# Tuning a nanobody against a TonB family C-terminal domain

The target was a TonB family C-terminal domain from Enterobacterales: MSGHQGWQSEVHQRIAKTKRYPRAALRYRSTGVSHIKVVLDSRGQVIAASLLNSSGTKILDKEALATISRAAPFPTPPETLLVDGRVEFIAPIVFDTTSI

The starting nanobody was: QVQLVESGGGSVQAGGSLRLSCAASGTTSSVLLRGWFRQAPGKEREGVAALLVVSGSTYYADSVKGRFTVSLDNAKNTVYLQMNSLKPEDTALYYCAARPLFLSPKYVFKGYDYWGQGTQVTVSA

This is the structural model for those sequences.
């Protein structure tokens, strides 16, 4: 799958596959969504990741950032998405016990 | 998995108004961008309007600016497209769509993963 549409789907699936529900968060039945701003280089390596919106729980936010780090390298970004050799995006990292 | 269902399509005279609705269900927290697209017979599908859920920022195709408004009812997980001052050129099958990631305003009409079945809008001269 090539192009802009396929790459976004691959990134989304990579994040979903890499996500882990922290044991402490499961114990307290914590749920939420963290919004993470991610910057990748032209090879899909993570240059930066920062929390934009908290899930409401520090443990989940910490795991959201860790998920981004573990998911690297991401699929190689298409040339059309690169600005100065980088691509920036916002991703939702959802923690919902009904989706486990 | 996000499911999207459009409603509110129909026929109207030029200059009239319609409001389309797009109800979302499933893991709706997993999508950041909600968009409206349209496809007229013999033409390629084109982006019409989009809303970034996290900020409420809205984006419009030049052809609809000032006439169409996209909005979100968070409680109902429903996105609306208010279409005013309708023209025959607005006649099309309208789709709502959703996308997990947000890259930038330049790409708000690209890369959507989830699509509704479409609702027809017909504007008579």
């Amino acid at each position: 799958m090539s192009g802009h549409q396929g790459w976004q789907s691959e990134v989304h699936q990579r994040i979903a596959k890499t996500k882990r529900y922290p044991r402490a968060a499961l114990r307290y039945r914590s749920t939420g969504v963290s919004h993470i701003k991610v910057v990748l280089d032209s090879r899909g390596q993570v240059i930066a990741a920062s929390l934009l919106n908290s899930s409401g729980t520090k443990i989940l936010d910490k795991e959201a950032l860790a998920t981004i780090s573990r998911a690297a390298p991401f699929p190689t970004p298409p040339e059309t998405l690169l600005v100065d050799g980088r691509v920036e995006f916002i991703a939702p990292i959802v923690f919902d016990t009904t989706s486990i | 998995q996000v499911q999207l269902v459009e409603s509110g399509g129909g026929s109207v005279q030029a200059g009239g108004s319609l409001r389309l609705s797009c109800a979302a269900s499933g893991t709706t927290s997993s999508v950041l961008l909600r968009g409206w697209f349209r496809q007229a017979p013999g033409k390629e599908r084109e982006g019409v309007a989009a809303l970034l859920v996290v900020s409420g920022s809205t984006y419009y195709a030049d052809s609809v600016k000032g006439r169409f408004t996209v909005s979100l009812d968070n409680a109902k997980n429903t996105v609306y497209l208010q279409m005013n001052s309708l023209k025959p050129e607005d006649t099309a099958l309208y789709y709502c769509a959703a996308r997990p990631l947000f890259l930038s305003p330049k790409y708000v009409f690209k890369g959507y993963d989830y699509w509704g079945q479409g609702t027809q809008v017909t504007v008579s001269a």

Numbering runs sequentially along each chain and follows no antibody scheme. The target site combined a helix carrying Q8, S9, V11 and H12 with strands carrying V33, H35, F89 to P92 and V94, flanked by H4, T80 and L81. The binder's CDR1 lay against the strands, while CDR3 reached both helix and strands. However plausible they look, all structures and binding effects here were computed, and none was measured.

## The strand face and the groove beside it

Round 1 combined L32R and Y112T. Binder L32, in CDR1, rested on target H35, I90, A91 and P92, while Y112, in CDR3, only grazed target Q5. Modeling suggested that the binder lost much of its affinity. No reliable bound arrangement emerged. A charge on that largely nonpolar patch was a plausible cause, though Y112T could have contributed.

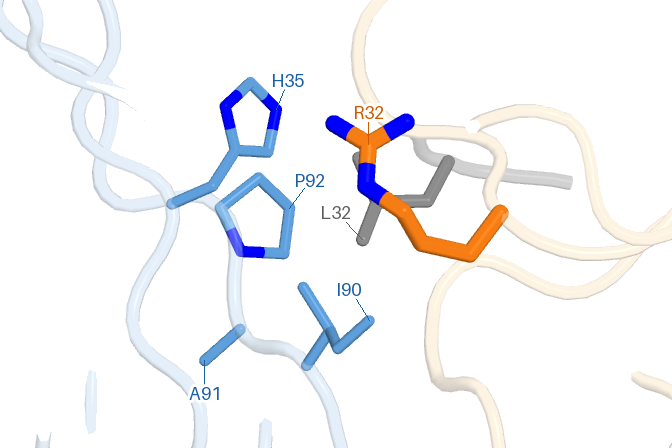
L32R beside target H35, I90, A91 and P92, with the old side chain gray, the new one orange and target residues blue. Dashes in these pictures mark polar contacts in a single prediction; the discussion ignores those that don't recur across predictions.

Round 2 tried L32Y on the same patch, plus L103Y, replacing a CDR3 leucine that touched target Q8 and L81. The variant was predicted to bind far less tightly than the parent sequence, still the starting design. It could not be placed with confidence, perhaps because one or both leucine sites lacked room for a ring.

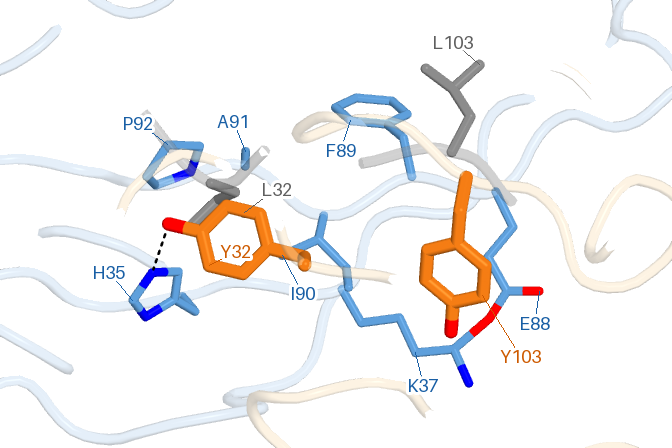
L103Y and L32Y with target H35, K37 and E88 to P92.

Round 3 made L101A and F102L in CDR3. Binder L101 sat between helix and strand, against target Q8, V11, F89 and A91, and F102 lay on target I90, with a hydrogen bond joining their backbones. Predicted affinity fell sharply, and the complex became uncertain. Alanine probably left the groove underfilled, although losing the neighboring ring may also have mattered.

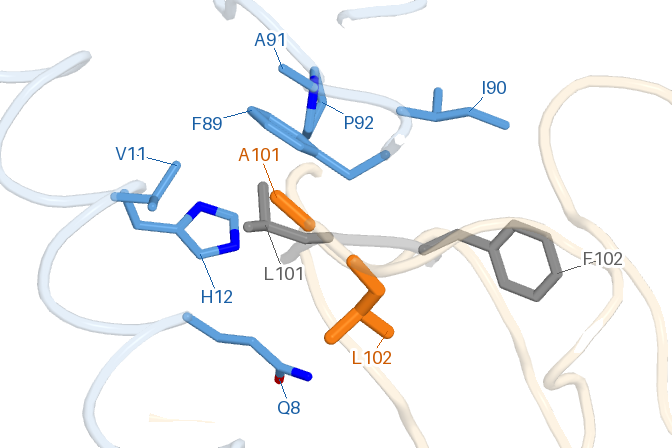
L101A and F102L among target Q8, V11, H12 and F89 to P92.

## The flanks of the site

Round 4 tested Y107W alone. This CDR3 tyrosine touched target H4 and L81 and hydrogen-bonded to the backbone of target T80. With tryptophan, the modeled interaction was stronger than that of the parent sequence, so the swap was kept. W107 retained H4 and L81 without the hydrogen bond, suggesting that a broad ring was worth more here than the hydroxyl.

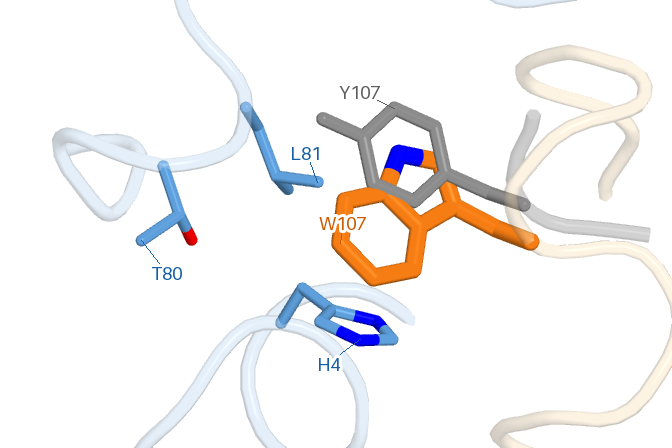
Y107W next to target H4, T80 and L81.

Round 5 paired S29A with R99W. Binder S29, in CDR1, met target V33 and V94, while R99, in CDR3, leaned on target Q8 and hydrogen-bonded to it. Engagement was predicted to be badly impaired. A29 kept only V94, and W99 held the Q8 bond while also touching target S9. Elsewhere, binder L101 lost target F89 and binder D113 lost its bond to S9. The bulky tryptophan may have displaced CDR3, but its effect was not isolated.

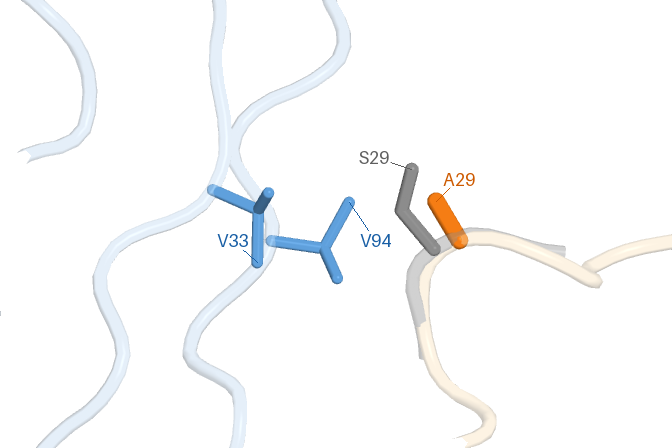
S29A with target V33 and V94.

## The nonpolar center and its neighbors

Round 6 introduced L32F, on the patch around target H35 and I90, and Y114A, at a CDR3 residue that brushed target H12. Against the parent sequence, computed binding was judged far worse. No convincing complex formed. Together with L32Y, this hinted that rings fit position 32 poorly, though each had a companion swap.

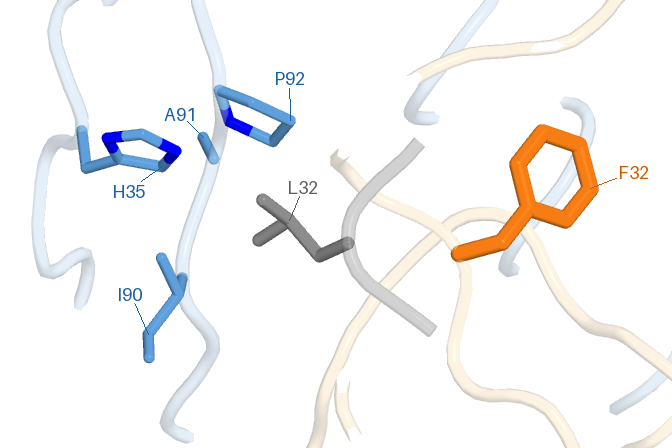
L32F against target H35, I90, A91 and P92.

Round 7 combined L101I, in the groove by target V11 and F89, with G111Y, at a CDR3 glycine that scarcely reached target Q5. Modeling suggested that the binder lost affinity. I101 kept target Q8, F89 and A91 but missed V11. Y111 reached target H4, Q8 and L81, while binder W107 lost H4 and S29 lost target V33. Isoleucine's branching nearer the backbone may have suited the groove less well, or the tyrosine may have crowded W107.

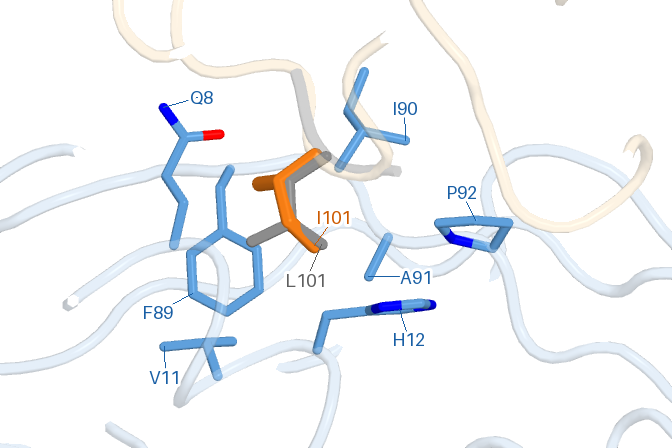
L101I with target Q8, V11, H12 and F89 to P92.

Round 8 made P100H, at a CDR3 proline resting on target H12, and L101K, at the groove leucine. The variant was expected to bind far less tightly than the parent sequence. Its placement was unreliable, and the cost of burying lysine's charge beside target V11 and F89 was the likeliest explanation.

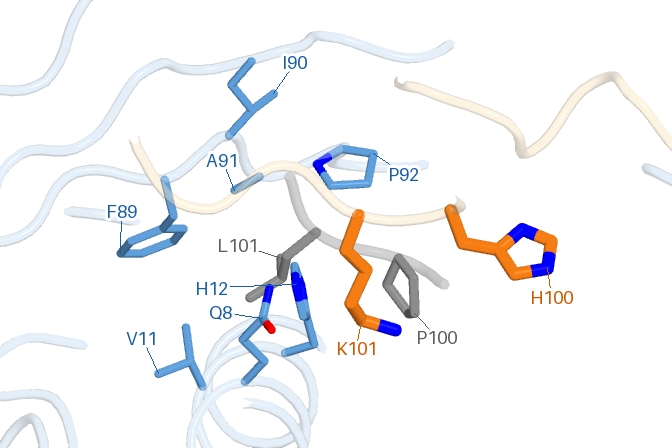
L101K and P100H near target Q8, V11, H12 and F89 to P92.

Round 9 paired L103N with G111Y. The leucine had contacted target Q8 and L81, and the glycine had skimmed target Q5. Predicted affinity dropped steeply, with no dependable structure to inspect. A shorter, polar asparagine probably could not replace leucine's packing, though G111Y remained a suspect too.

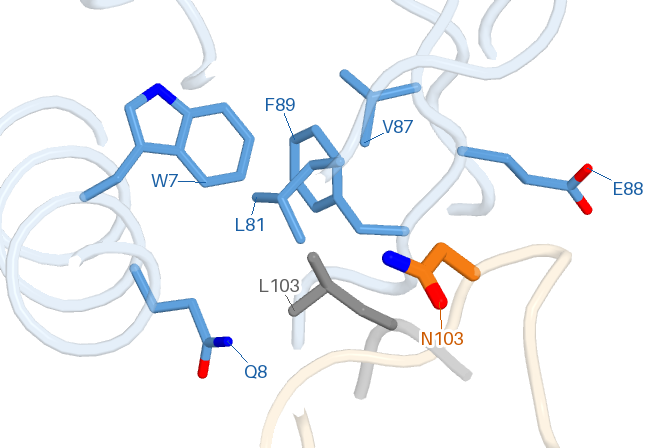
L103N with target W7, Q8, L81 and V87 to F89.

## The CDR1 edge and the helix face

Round 10 tested S29D alone, at the serine touching target V33 and V94. The modeled interaction roughly matched that of the parent sequence, and serine stayed. Aspartate touched the same valines, suggesting that this edge was exposed enough to keep a charge solvated.

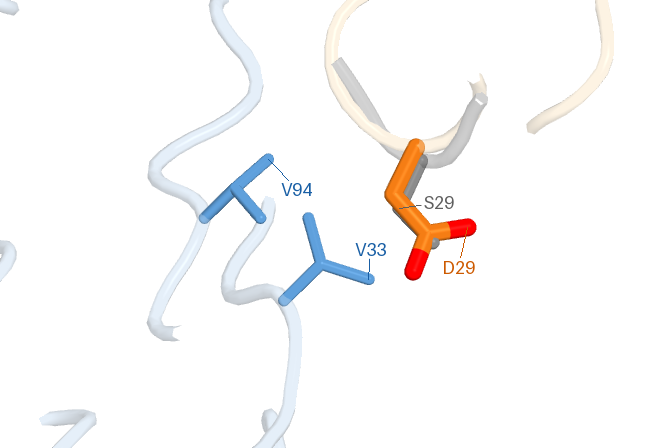
S29D beside target V33 and V94.

Round 11 combined V31I and R99Q. Binder V31, in CDR1, made glancing contact with target P92, and R99 both packed against and hydrogen-bonded to target Q8. Engagement was predicted to be enhanced, and both swaps joined Y107W in the parent sequence. I31 had no lasting target contact, Q99 kept just the hydrogen bond, and binder S29 lost target V33. These contacts did not explain the gain, although a smaller, neutral residue at 99 may have been easier to accommodate.

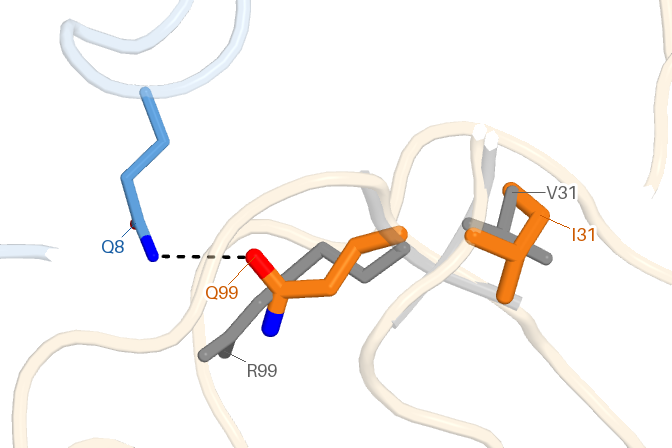
R99Q and V31I, shown with target Q8.

Round 12 made L32I and P100T, where leucine covered target H35, I90, A91 and P92 and proline met target H12. Computed binding was judged worse than the parent sequence's. I32 kept only I90, while T100 touched H12 and added hydrogen bonds to it. Binder L101 traded target V11 for H12, L103 traded target Q8 for H4, and V54 in CDR2 gained target N53. The new bonds apparently did not offset poorer nonpolar packing or the loss of proline's rigidity.

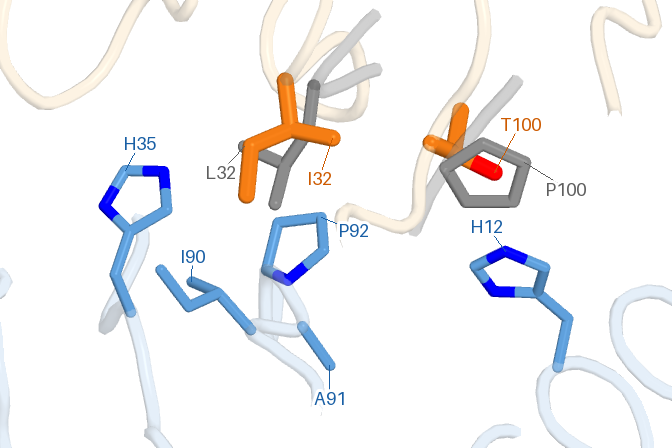
L32I and P100T with target H12, H35 and I90 to P92.

Round 13 tested Q99R alone, putting arginine back where glutamine hydrogen-bonded to target Q8. Modeling suggested a large loss of affinity. Yet R99 kept that bond and regained its packing on Q8, binder V54 reached target N53, and binder Y112 gained a backbone hydrogen bond to target Q5. The contacts therefore offered no explanation, but the reversal isolated a preference for glutamine and pointed to R99Q as the useful swap in round 11.

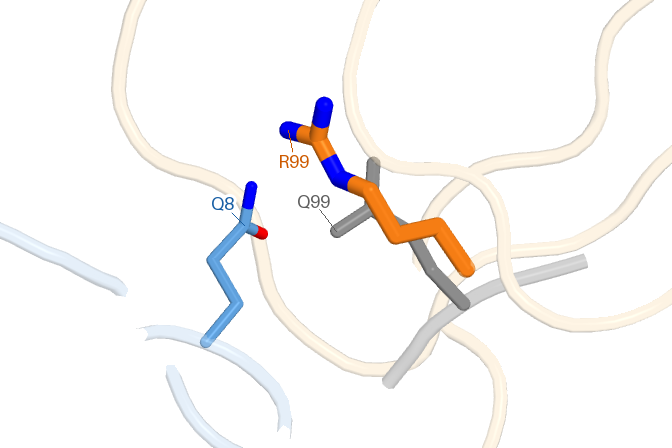
Q99R beside target Q8.

## CDR3 from the groove to the rim

Round 14 combined L101I and F102I, at the groove leucine and the ring lying on target I90. The variant was predicted to bind far less tightly than the parent sequence. No trustworthy complex resulted. Adjacent beta-branched residues may have disturbed both the fit in the groove and the backbone pairing with I90.

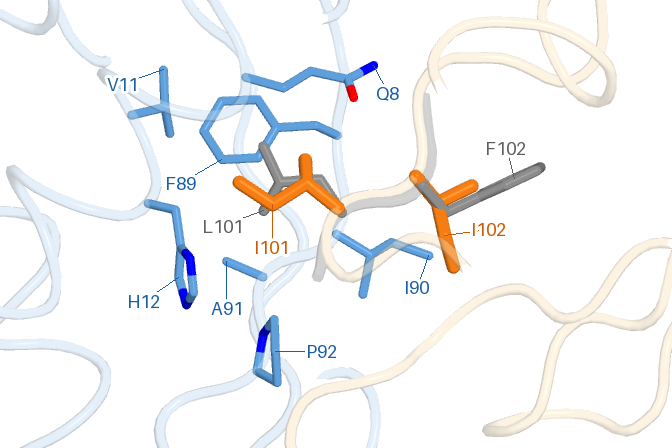
L101I and F102I among target Q8, V11, H12 and F89 to P92.

Round 15 paired P100H with K110D. The proline rested on target H12, and the lysine hardly reached target Q8. Predicted affinity went up, and both swaps were kept. H100 stayed against H12 and D110 met target H4, while binder Q99 lost its bond to Q8. Aspartate may have suited the surroundings of H4 better than lysine, but neither swap was tested alone. Since histidine was acceptable at 100, L101K looked more responsible for round 8.

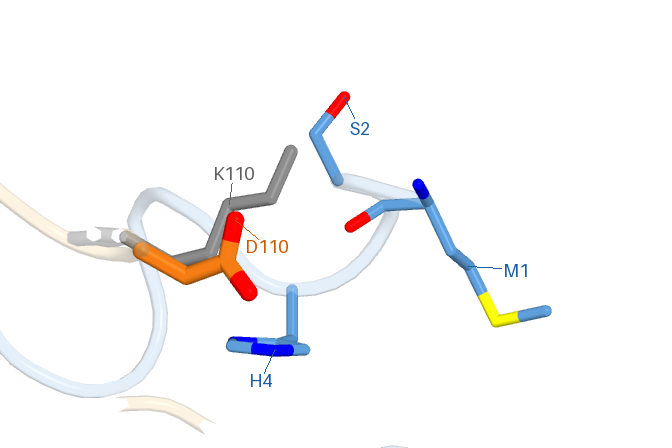
K110D near target M1, S2 and H4.

Round 16 made F102M and D113E. Binder F102 packed and backbone-paired with target I90, while D113 by then only grazed target S9. The modeled interaction was far weaker than that of the parent sequence. M102 preserved the I90 interactions, and E113 touched and hydrogen-bonded to S9, so the contacts did not account for the drop. Both replacements were more flexible and may have cost more to hold in place.

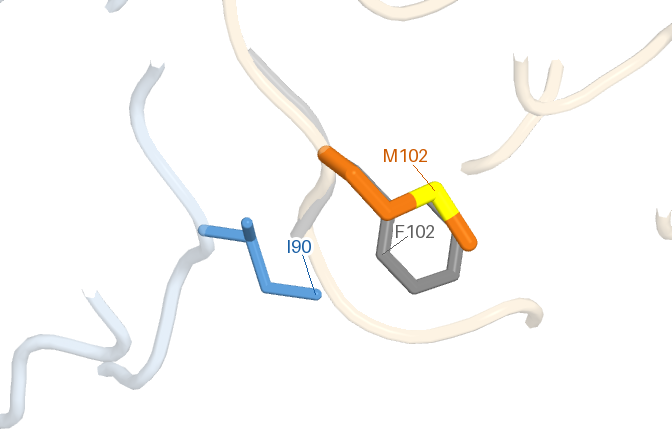
F102M against target I90.

## The whole interface

The best design came from round 15 and carried V31I, R99Q, P100H, Y107W and K110D. It was predicted to bind far better than the start, with a confidently modeled interface.

Its sequence was: QVQLVESGGGSVQAGGSLRLSCAASGTTSSILLRGWFRQAPGKEREGVAALLVVSGSTYYADSVKGRFTVSLDNAKNTVYLQMNSLKPEDTALYYCAAQHLFLSPKWVFDGYDYWGQGTQVTVSA

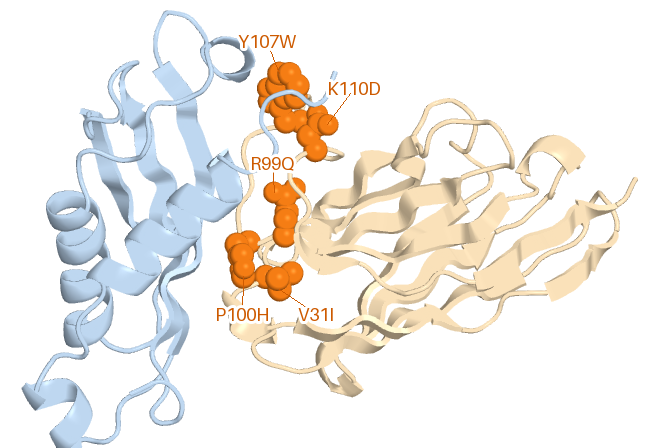
The final complex, with the target pale blue, the binder pale orange and side chains that differ from the start as orange spheres.

The predictions favored a closely fitted nonpolar core: binder L32 on target H35 and I90 to P92, L101 in the groove by target V11 and F89, F102 packed and backbone-paired with target I90, and L103 against target Q8, L81 and F89. Every variant that altered this core fared worse, though all carried more than one swap.

Around the core, they favored tryptophan at binder 107 against target H4, T80 and L81, and glutamine over arginine at 99. Histidine at 100 and aspartate at 110, facing target H12 and H4 respectively, were favored as a pair. Binder position 29 accepted serine or aspartate, and I31 had no demonstrated benefit of its own.

The predictions argued against charged, polar, undersized or beta-branched replacements in the core, rings at 32 or 103, and giving up the ring at 102. They also gave no reason to trade that core for extra hydrogen bonds along the target helix.